The starting design was a 123-residue nanobody (VHH) modelled against a DUF6624 domain-containing protein from Brevundimonas.

Target sequence: MVWFLAVSLFFLGGCSAASEPDKVVAPLVHRIEQEQSKLDSLPADADLKTRFASVYVLDQYPRQFMGEILRSELSAEDMAKARGEASAIMAEQDAKNLQIVLEHLPPEGWYLRSRYGVEVATTAFLVVQHSNLETWRRFVPVLEPLVAAGEVDGQSYALMYDRLALAEMRPQRYGSQLACQNGEWVVLNLEAPEAVDNRRHEIGFTESHADYVAGFKSMSC

Starting nanobody sequence: DVQLVESGGGLVQPGGSLRLSCAASGFPFGVNTMGWFRQAPGKEREFIGAIDSDDGRIFYAVSVKGRFTISRDNSKNTLYLQMNSLRPEDTAVYYCAARAFFISSNPKYYHYWGQGTLVTVSS

Co-folded model of the target and the binder:
């Protein structure tokens, strides 16, 4: 307790002014606080669609904010600091969003779009997508049969599945994940590459895997 | 109804700069990937860059990286294209486009398009 107070005094005296990275990131913090306050002020009987409209903003705005940082004229070092701070803020908000989705989870185990509407279902999916490995393990099996039922978009499901598979050191099934290696886009560990288009077609892809990959190769890395 | 409206096109000298805007409205829920394409006379539409809706990464065509910057202003629901160091070969109609989820450089897989704005880089 006493040593903590002494450390605080040294830092307060030296760090009272906001840094350039902090100034660039401040709008993200402000916008999140605004939207979280709106969410927190909802009536107890607010419907799920209204509640999840704010959760959607809290999920999407931080991701889109990363592009705004690129417009800043920061040094490379300060840019890295700004992006790191924004990523940490986004990760913290993602965890809060997940708790809301888990708290309101329907008894049938998922937010069916036929029952709760596309806005609620999509928001729930995005929050789970942006969550963590344990949550992906829990919900990938839940979502899988819902693709065929038309309750979950199969291309979106493929992203979550492939991220989970790679995180568990297993081959991806749908080829959604590439990485930049030595300046080139490389398809990460893919199950039975010769049959990937069959698996993709079964869950609703219309773009061939070869076209998808070729699209990355035209993009800088 | 989805509407994408480009603006900011015009005539510019080689080496000059221009900023394009795309005002977006009416998106179906889940349509969040936005990008820029261009089409020179007699050529197919060419990918310039896009913002991936899933993780917010921005991808650029090799031909424009380092010269063009894409950004988004969420409060105005507006996508921007900042073009610097313009060349005569950048002369084209520039289009804003949108699709659900996956980023793609293939215009075939974008379902919503603006009317385009003409950029002329005169030598």
């Amino acid at each position: 307790m006493v040593w903590f107070l002494a450390v605080s005094l040294f830092f307060l005296g030296g760090c009272s002014a906001a840094s350039e990275p902090d100034k660039v990131v401040a709008p993200l913090v402000h916008r999140i606080e605004q939207e979280q306050s709106k969410l927190d002020s909802l009536p107890a009987d607010a419907d799920l669609k209204t509640r999840f409209a704010s959760v959607y903003v809290l999920d999407q705005y931080p991701r889109q904010f990363m592009g705004e940082i690129l417009r800043s004229e920061l040094s490379a070092e300060d840019m890295a600091k700004a992006r790191g701070e924004a990523s940490a803020i986004m990760a913290e908000q993602d965890a809060k969003n997940l708790q809301i989705v888990l708290e309101h989870l329907p008894p049938e185990g998922w937010y069916l779009r036929s029952r709760y509407g596309v806005e609620v279902a999509t928001t729930a999916f995005l929050v789970v997508q942006h969550s963590n490995l344990e949550t992906w393990r829990r919900f990938v099996p839940v979502l899988e049969p819902l693709v065929a039922a038309g309750e979950v978009d199969g291309q979106s499901y493929a992203l979550m599945y492939d991220r989970l598979a790679l995180a568990e050191m297993r081959p991806q099934r749908y080829g959604s994940q590439l990485a930049c290696q030595n300046g080139e886009w490389v398809v990460l560990n893919l199950e039975a590459p010769e049959a990937v288009d069959n698996r993709r077609h079964e869950i609703g892809f219309t773009e061939s895997h070869a076209d998808y990959v070729a699209g990355f190769k035209s993009m800088s890395c | 109804d989805v509407q994408l409206v480009e603006s900011g096109g015009g005539l510019v000298q080689p080496g000059g700069s221009l900023r394009l805007s795309c005002a977006a409205s009416g998106f179906p829920f889940g349509v969040n990937t936005m990008g820029w394409f261009r089409q020179a006379p007699g050529k197919e539409r060419e990918f310039i860059g896009a913002i991936d809706s899933d993780d917010g990464r921005i991808f650029y065509a090799v031909s424009v990286k380092g010269r063009f910057t894409i950004s988004r202003d969420n409060s105005k629901n507006t996508l921007y294209l900042q073009m610097n160091s313009l060349r005569p070969e950048d002369t084209a109609v520039y289009y804003c486009a949108a699709r659900a989820f996956f980023i793609s450089s293939n215009p075939k897989y974008y379902h919503y398009w603006g009317q385009g704005t003409l950029v002329t880089v005169s030598s």

Residues are numbered sequentially along each chain, not by an antibody scheme. All structures and binding effects here are computed estimates that await experimental confirmation.

The nanobody sat on a mostly helical surface, using its three complementarity-determining loops (CDRs) and part of its framework. CDR1 lay against the target's Tyr56, Gln60 and Thr122, CDR2 reached its Arg163, Trp185 and Met219, and CDR3 met its Ser156, Glu207 and Gly215. The framework paired with the target's backbone at Ser218 and Ser220 and also touched its Gln64 and Arg71. Each variant was compared with the baseline, meaning the best design up to that point.

## F59W in CDR2

Computed against the starting design, F59W was strongly negative for binding. The binder's Phe59 had rested against the target's Trp185 and Met219, a hydrophobic pair well suited to a phenyl ring. With tryptophan, the complex could not be modelled reliably. The fused rings may have been too bulky for this site, and phenylalanine was kept.

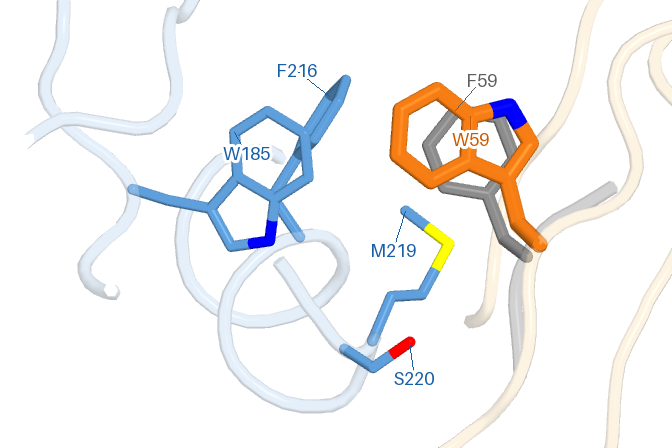
F59W, with the old side chain in gray, the new one in orange, and target residues Trp185, Phe216, Met219 and Ser220 in blue. Throughout, dashed lines are the polar contacts of just the one model drawn; the discussion ignores those that don't recur across predictions.

## F101L in CDR3

In silico, the F101L variant's affinity declined sharply relative to the baseline. The binder's Phe101 had lain against the target's Ser156, whereas the leucine variant had no dependable placement on the target. That contact alone did not explain so large a loss in this background. The starting design remained the baseline.

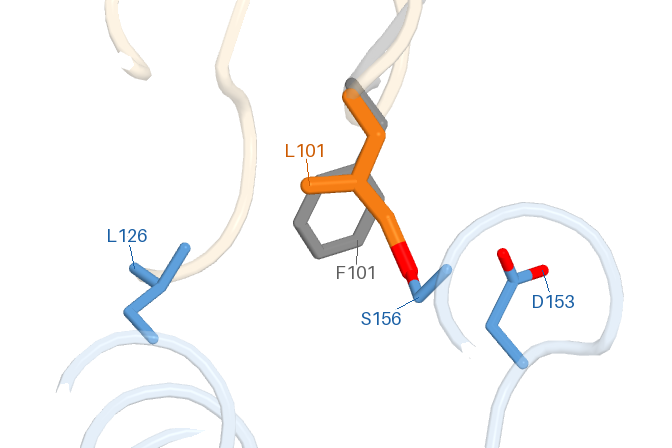
F101L beside the target's Leu126, Asp153 and Ser156.

## S104F in CDR3

Relative to the baseline, S104F weakened the predicted association with the target. The binder's Ser104 had only grazed the target's Glu207 and Met219, and with phenylalanine the binding geometry became uncertain. Since little direct contact was at stake, the large ring may instead have disturbed the loop's shape. Serine stayed.

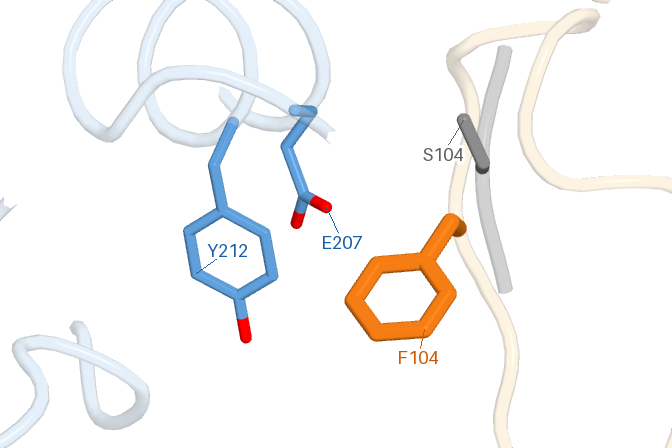
S104F near the target's Glu207 and Tyr212.

## N32P in CDR1

N32P was predicted to make the nanobody bind far worse. The binder's Asn32 had hydrogen-bonded to the target's Tyr56 and Gln60, and no trustworthy arrangement emerged for the variant. Proline removes the side-chain amide and also restricts the backbone, so either change could have contributed. The substitution was dropped.

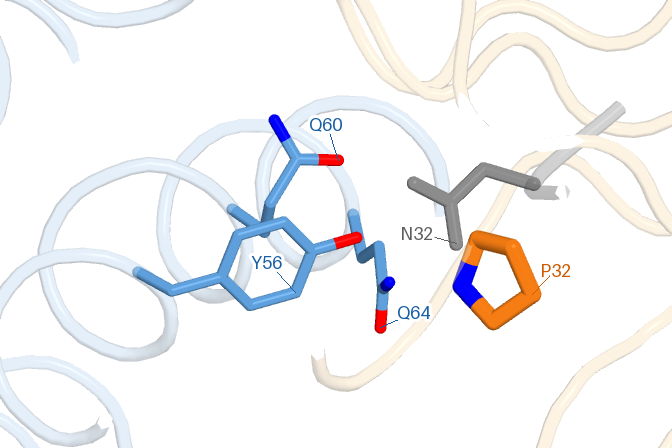
N32P with the target's Tyr56, Gln60 and Gln64.

## S105A in CDR3

With S105A in place, the nanobody was expected to bind more tightly. The binder's Ser105 had hydrogen-bonded to the target's Ser218 and to the backbone of its Gly215. Alanine gave up those bonds but stayed against Gly215. Elsewhere, the binder's Ser71 met the target's Leu70 and its Arg72 formed a backbone hydrogen bond with target Gly67, while its Phe102 left target Phe205.

A hydroxyl must shed water to bond at an interface, so the serine may have earned little where a methyl group could pack just as closely. The S105A variant became the baseline.

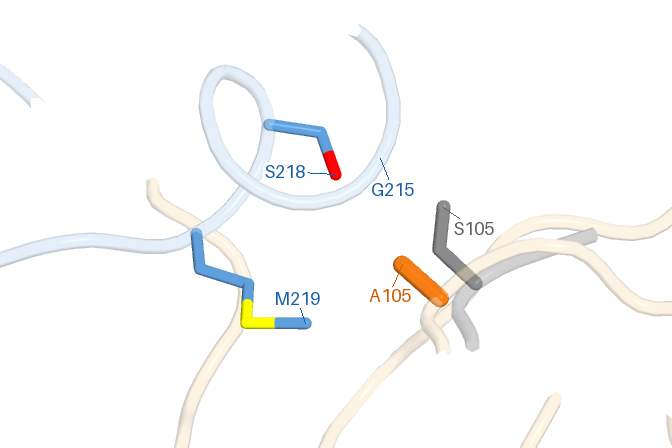
S105A alongside the target's Gly215, Ser218 and Met219.

## D54T in CDR2

Computed against the new baseline, D54T was essentially flat for binding. The binder's Asp54 had formed a salt bridge with the target's Arg163 and hydrogen bonds with its His130. Threonine retained only the bond from its backbone to target Arg63. The charged interactions apparently brought little net benefit, perhaps because of the cost of desolvating them. Aspartate was retained.

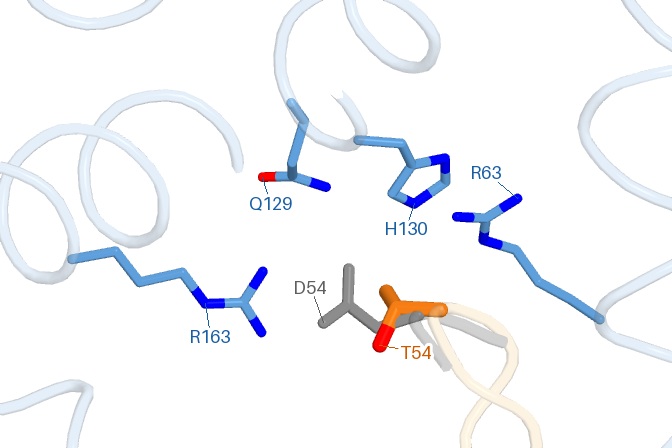
D54T among the target's Arg63, Gln129, His130 and Arg163.

## F29D in CDR1

The F29D variant's modelled affinity fell far below the baseline's. The binder's Phe29 had nestled against the target's Tyr56, Glu119 and Thr122, but aspartate touched only Glu119. More distant contacts with target Leu70 and the backbone bond to target Gly67 also disappeared. Removing a broad ring and setting a negative charge beside a glutamate were both plausible costs, and the variant was set aside.

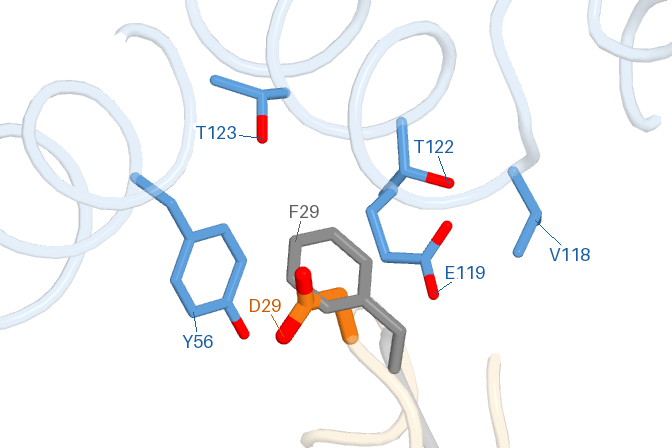
F29D facing the target's Tyr56, Glu119 and Thr122.

## F29Y in CDR1

Compared with the baseline, F29Y strengthened the computed association. Tyrosine preserved the ring's contacts with the target's Tyr56, Glu119 and Thr122. In addition, the backbone of the binder's Gly30 now hydrogen-bonded to target Tyr56, and the binder's Asn106 settled against target Glu207. The new hydroxyl had no evident bonding partner, so the benefit may have come from a subtle reseating of the loop. F29Y joined S105A in the baseline.

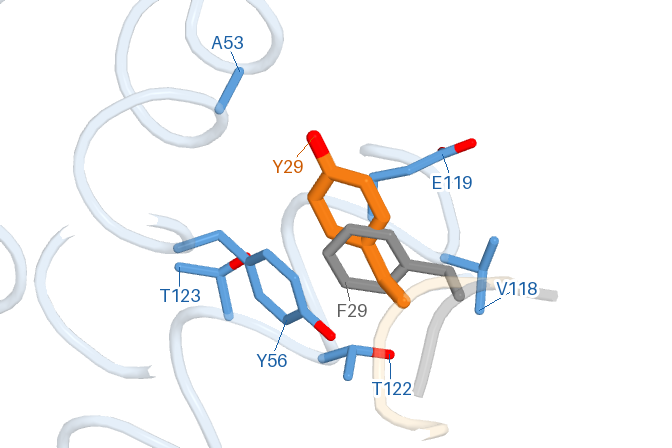
F29Y with the target's Ala53, Tyr56, Glu119 and Thr122.

## D55W in CDR2

The prediction for D55W was poorer binding than the baseline's. The binder's Asp55 had made only glancing contact with the target's Arg63, Met66 and Met90. Tryptophan merely brushed Arg63, and the binder's Asn106 lost its packing against target Glu207. The added hydrophobic surface seemingly found nowhere to bury itself, and it was not carried forward.

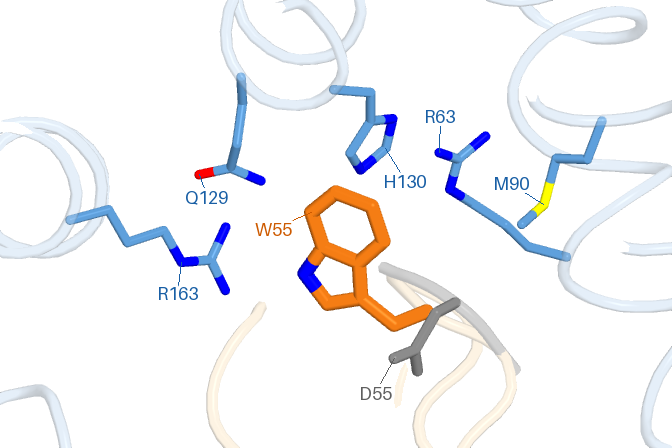
D55W near the target's Arg63, Met90, His130 and Arg163.

## F59Y in CDR2

Carrying F59Y, the nanobody was predicted to bind much as before. Tyrosine lay against the target's Trp185 and Met219 as phenylalanine had, and the binder's Phe101 gained contact with target Asp153. Together with F59W, this suggested room for a hydroxyl but not for a wider ring system. The baseline kept Phe59.

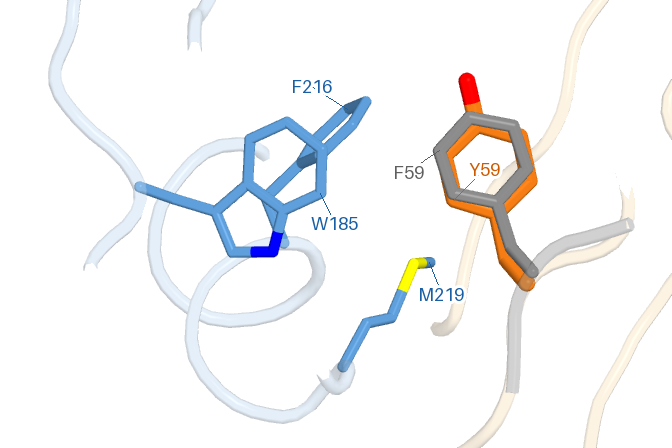
F59Y beside the target's Trp185, Phe216 and Met219.

## N32Q in CDR1

In the computed comparison with the baseline, N32Q was markedly negative for binding. The binder's Asn32 had been packed against and hydrogen-bonded to the target's Gln60, whereas glutamine found no lasting partner. New contacts appeared with target Leu126, His130 and Phe216, but the binder's Tyr29 left target Thr122 and packing against target Leu70 was lost. Glutamine carries the same amide one methylene farther out, so reach probably mattered as well as chemistry. Asparagine stayed.

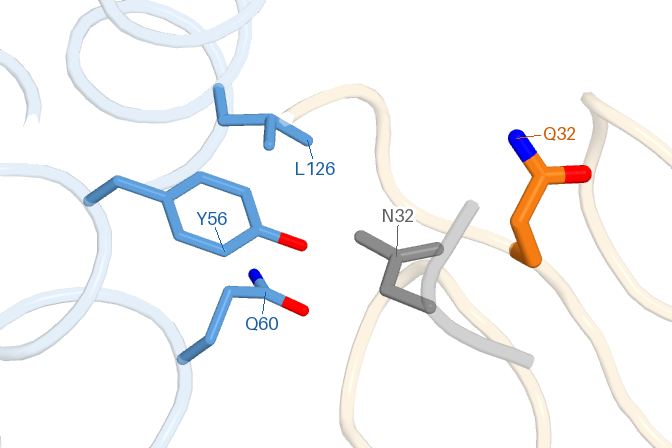
N32Q with the target's Tyr56, Gln60 and Leu126.

## G30A in CDR1

In silico, affinity dropped steeply from the baseline with G30A. The backbone hydrogen bond from the binder's Gly30 to the target's Tyr56 vanished, and alanine only skimmed target Thr122. The binder also lost its hydrogen bond to target Gln60 and its packing against target Leu70, despite gaining bonds to target His130 and Glu207. The loop may have needed a conformation or a close approach that only glycine permits. The baseline was unchanged.

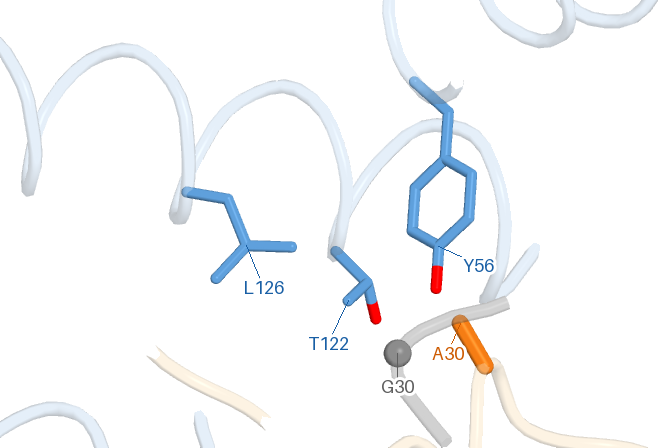
G30A next to the target's Tyr56, Thr122 and Leu126.

## G30D in CDR1

Relative to the baseline, G30D greatly weakened the modelled association. Like alanine, aspartate forfeited the backbone bond to the target's Tyr56 and scarcely reached its Thr122. The binder's Tyr29 parted from that threonine, and its framework loosened at target Leu70 and Gly67. Similar results with a methyl group and a carboxylate pointed to the loss of glycine more than to charge. Glycine was kept.

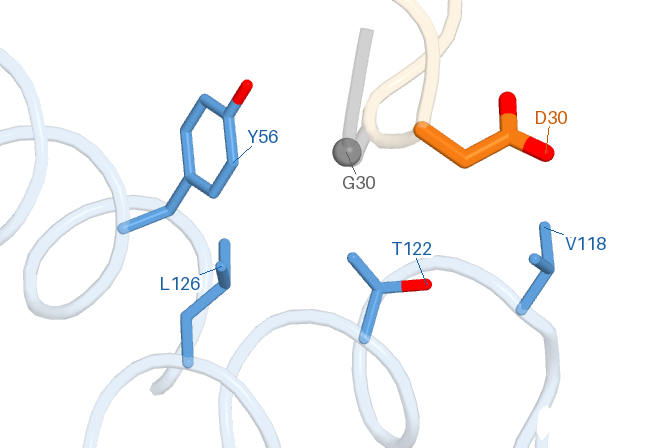
G30D near the target's Tyr56, Val118, Thr122 and Leu126.

## I51T in CDR2

I51T was computed to make the nanobody bind worse than the baseline. The binder's Ile51 had made marginal contact with the target's Gly67, and threonine made none that persisted. Packing between the binder's Asn106 and target Glu207 was also lost. This isoleucine usually faces into a nanobody's fold, so a smaller, polar residue may have supported CDR2 less well. The substitution was discarded.

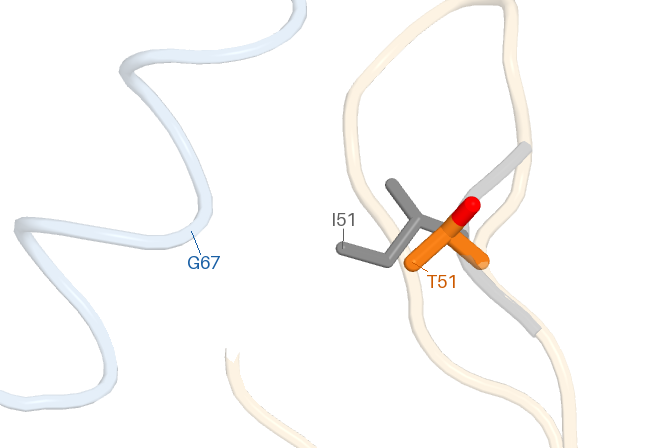
I51T and the target's Gly67.

## N32I in CDR1

With N32I, the nanobody was expected to bind more loosely than the baseline. Isoleucine could not replace asparagine's hydrogen bond to the target's Gln60 and held no stable contact of its own. The binder's Ile103 gained target Phe216, but its Asn106 disengaged from target Glu207. The penalty was milder than with proline or glutamine, yet again implied a preference for the short amide, which was retained.

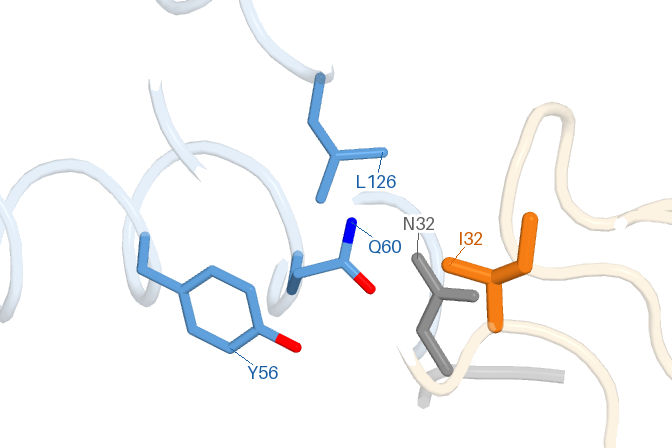
N32I beside the target's Tyr56, Gln60 and Leu126.

## Y109T in CDR3

Computed against the baseline, Y109T was positive for binding. The binder's Tyr109 had leaned on the target's Glu207 and hydrogen-bonded to both its side chain and its backbone. Threonine kept the packing without those bonds, while the binder's Phe101 gained contact with target Asp153. A smaller residue may have let CDR3 settle more comfortably, although the same Asp153 contact had brought no gain with F59Y. Y109T was added to the baseline.

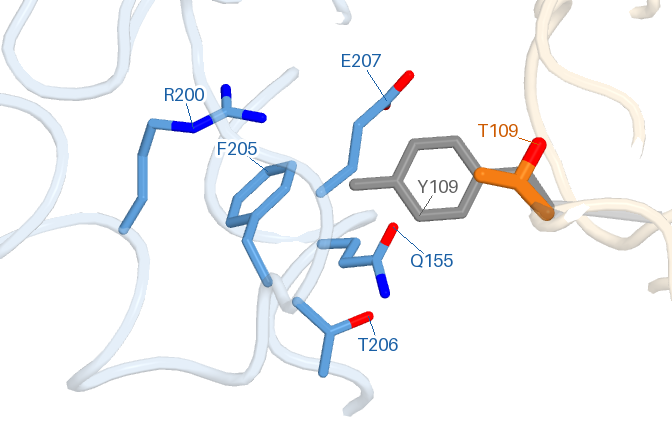
Y109T among the target's Gln155, Phe205, Thr206 and Glu207.

## F101L in a different background

The modelled affinity with F101L was on par with that of the baseline, which now carried F29Y/S105A/Y109T. Here the binder's Phe101 had spanned the target's Thr122, Leu126, Asp153 and Ser156, while leucine lay against its Gln155 and Ser156. The same substitution had been very costly in the starting design, so the intervening changes may together have made the interface less dependent on this ring. Phenylalanine was kept.

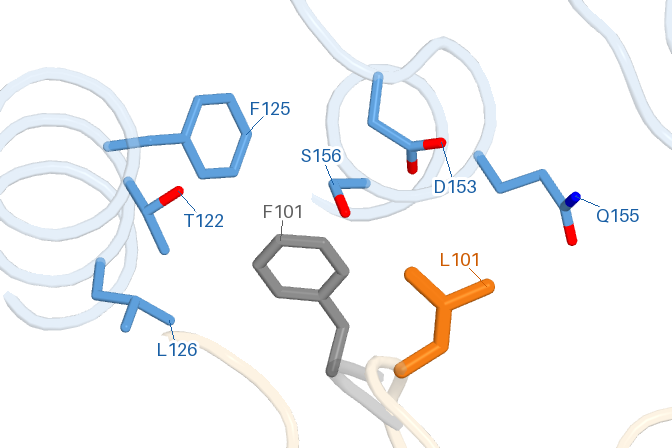
F101L with the target's Thr122, Leu126, Asp153, Gln155 and Ser156.

## The resulting design and the target's preferences

The best design overall was F29Y/S105A/Y109T. It was predicted to bind far better than the starting nanobody, and its interface was modelled with confidence.

Final nanobody sequence: DVQLVESGGGLVQPGGSLRLSCAASGFPYGVNTMGWFRQAPGKEREFIGAIDSDDGRIFYAVSVKGRFTISRDNSKNTLYLQMNSLRPEDTAVYYCAARAFFISANPKTYHYWGQGTLVTVSS

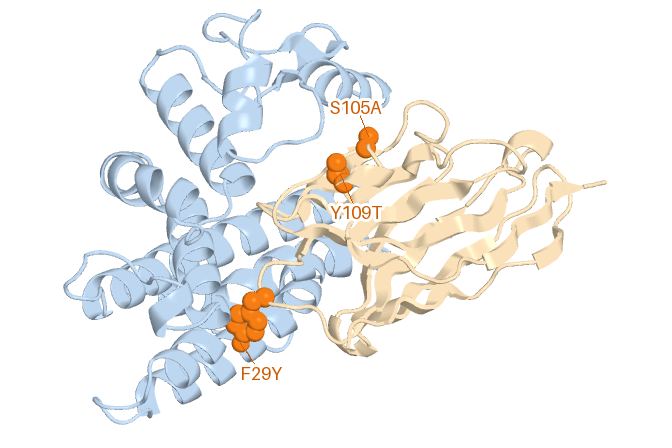
The whole final complex, with the target in pale blue, the binder in pale orange and the F29Y/S105A/Y109T side chains as orange spheres.

The predictions favored a closely specified CDR1. Binder position 29 needed an aromatic ring, preferably tyrosine, against the target's Tyr56, Glu119 and Thr122. Glycine was preferred at binder position 30, where the backbone bonded to target Tyr56, and asparagine at position 32, facing target Gln60.

In CDR2, either phenylalanine or tyrosine at position 59 suited the target's Trp185 and Met219, while the salt bridge from the binder's Asp54 was dispensable. In CDR3, the models favored compact side chains, with Ala105 against target Gly215 and Thr109 against target Glu207, even at the expense of hydrogen bonds. Phenylalanine was the safer choice at binder position 101, since leucine was tolerated only in the later background. The framework, which was never varied, completed the interface through backbone pairing with the target's Gly67, Ser218 and Ser220.

The changes to avoid in the binder, according to the predictions, were aspartate at position 29, replacement of Gly30 or Asn32, threonine in place of Ile51, tryptophan at position 59, and large aromatic groups at the lightly engaged positions 55 and 104.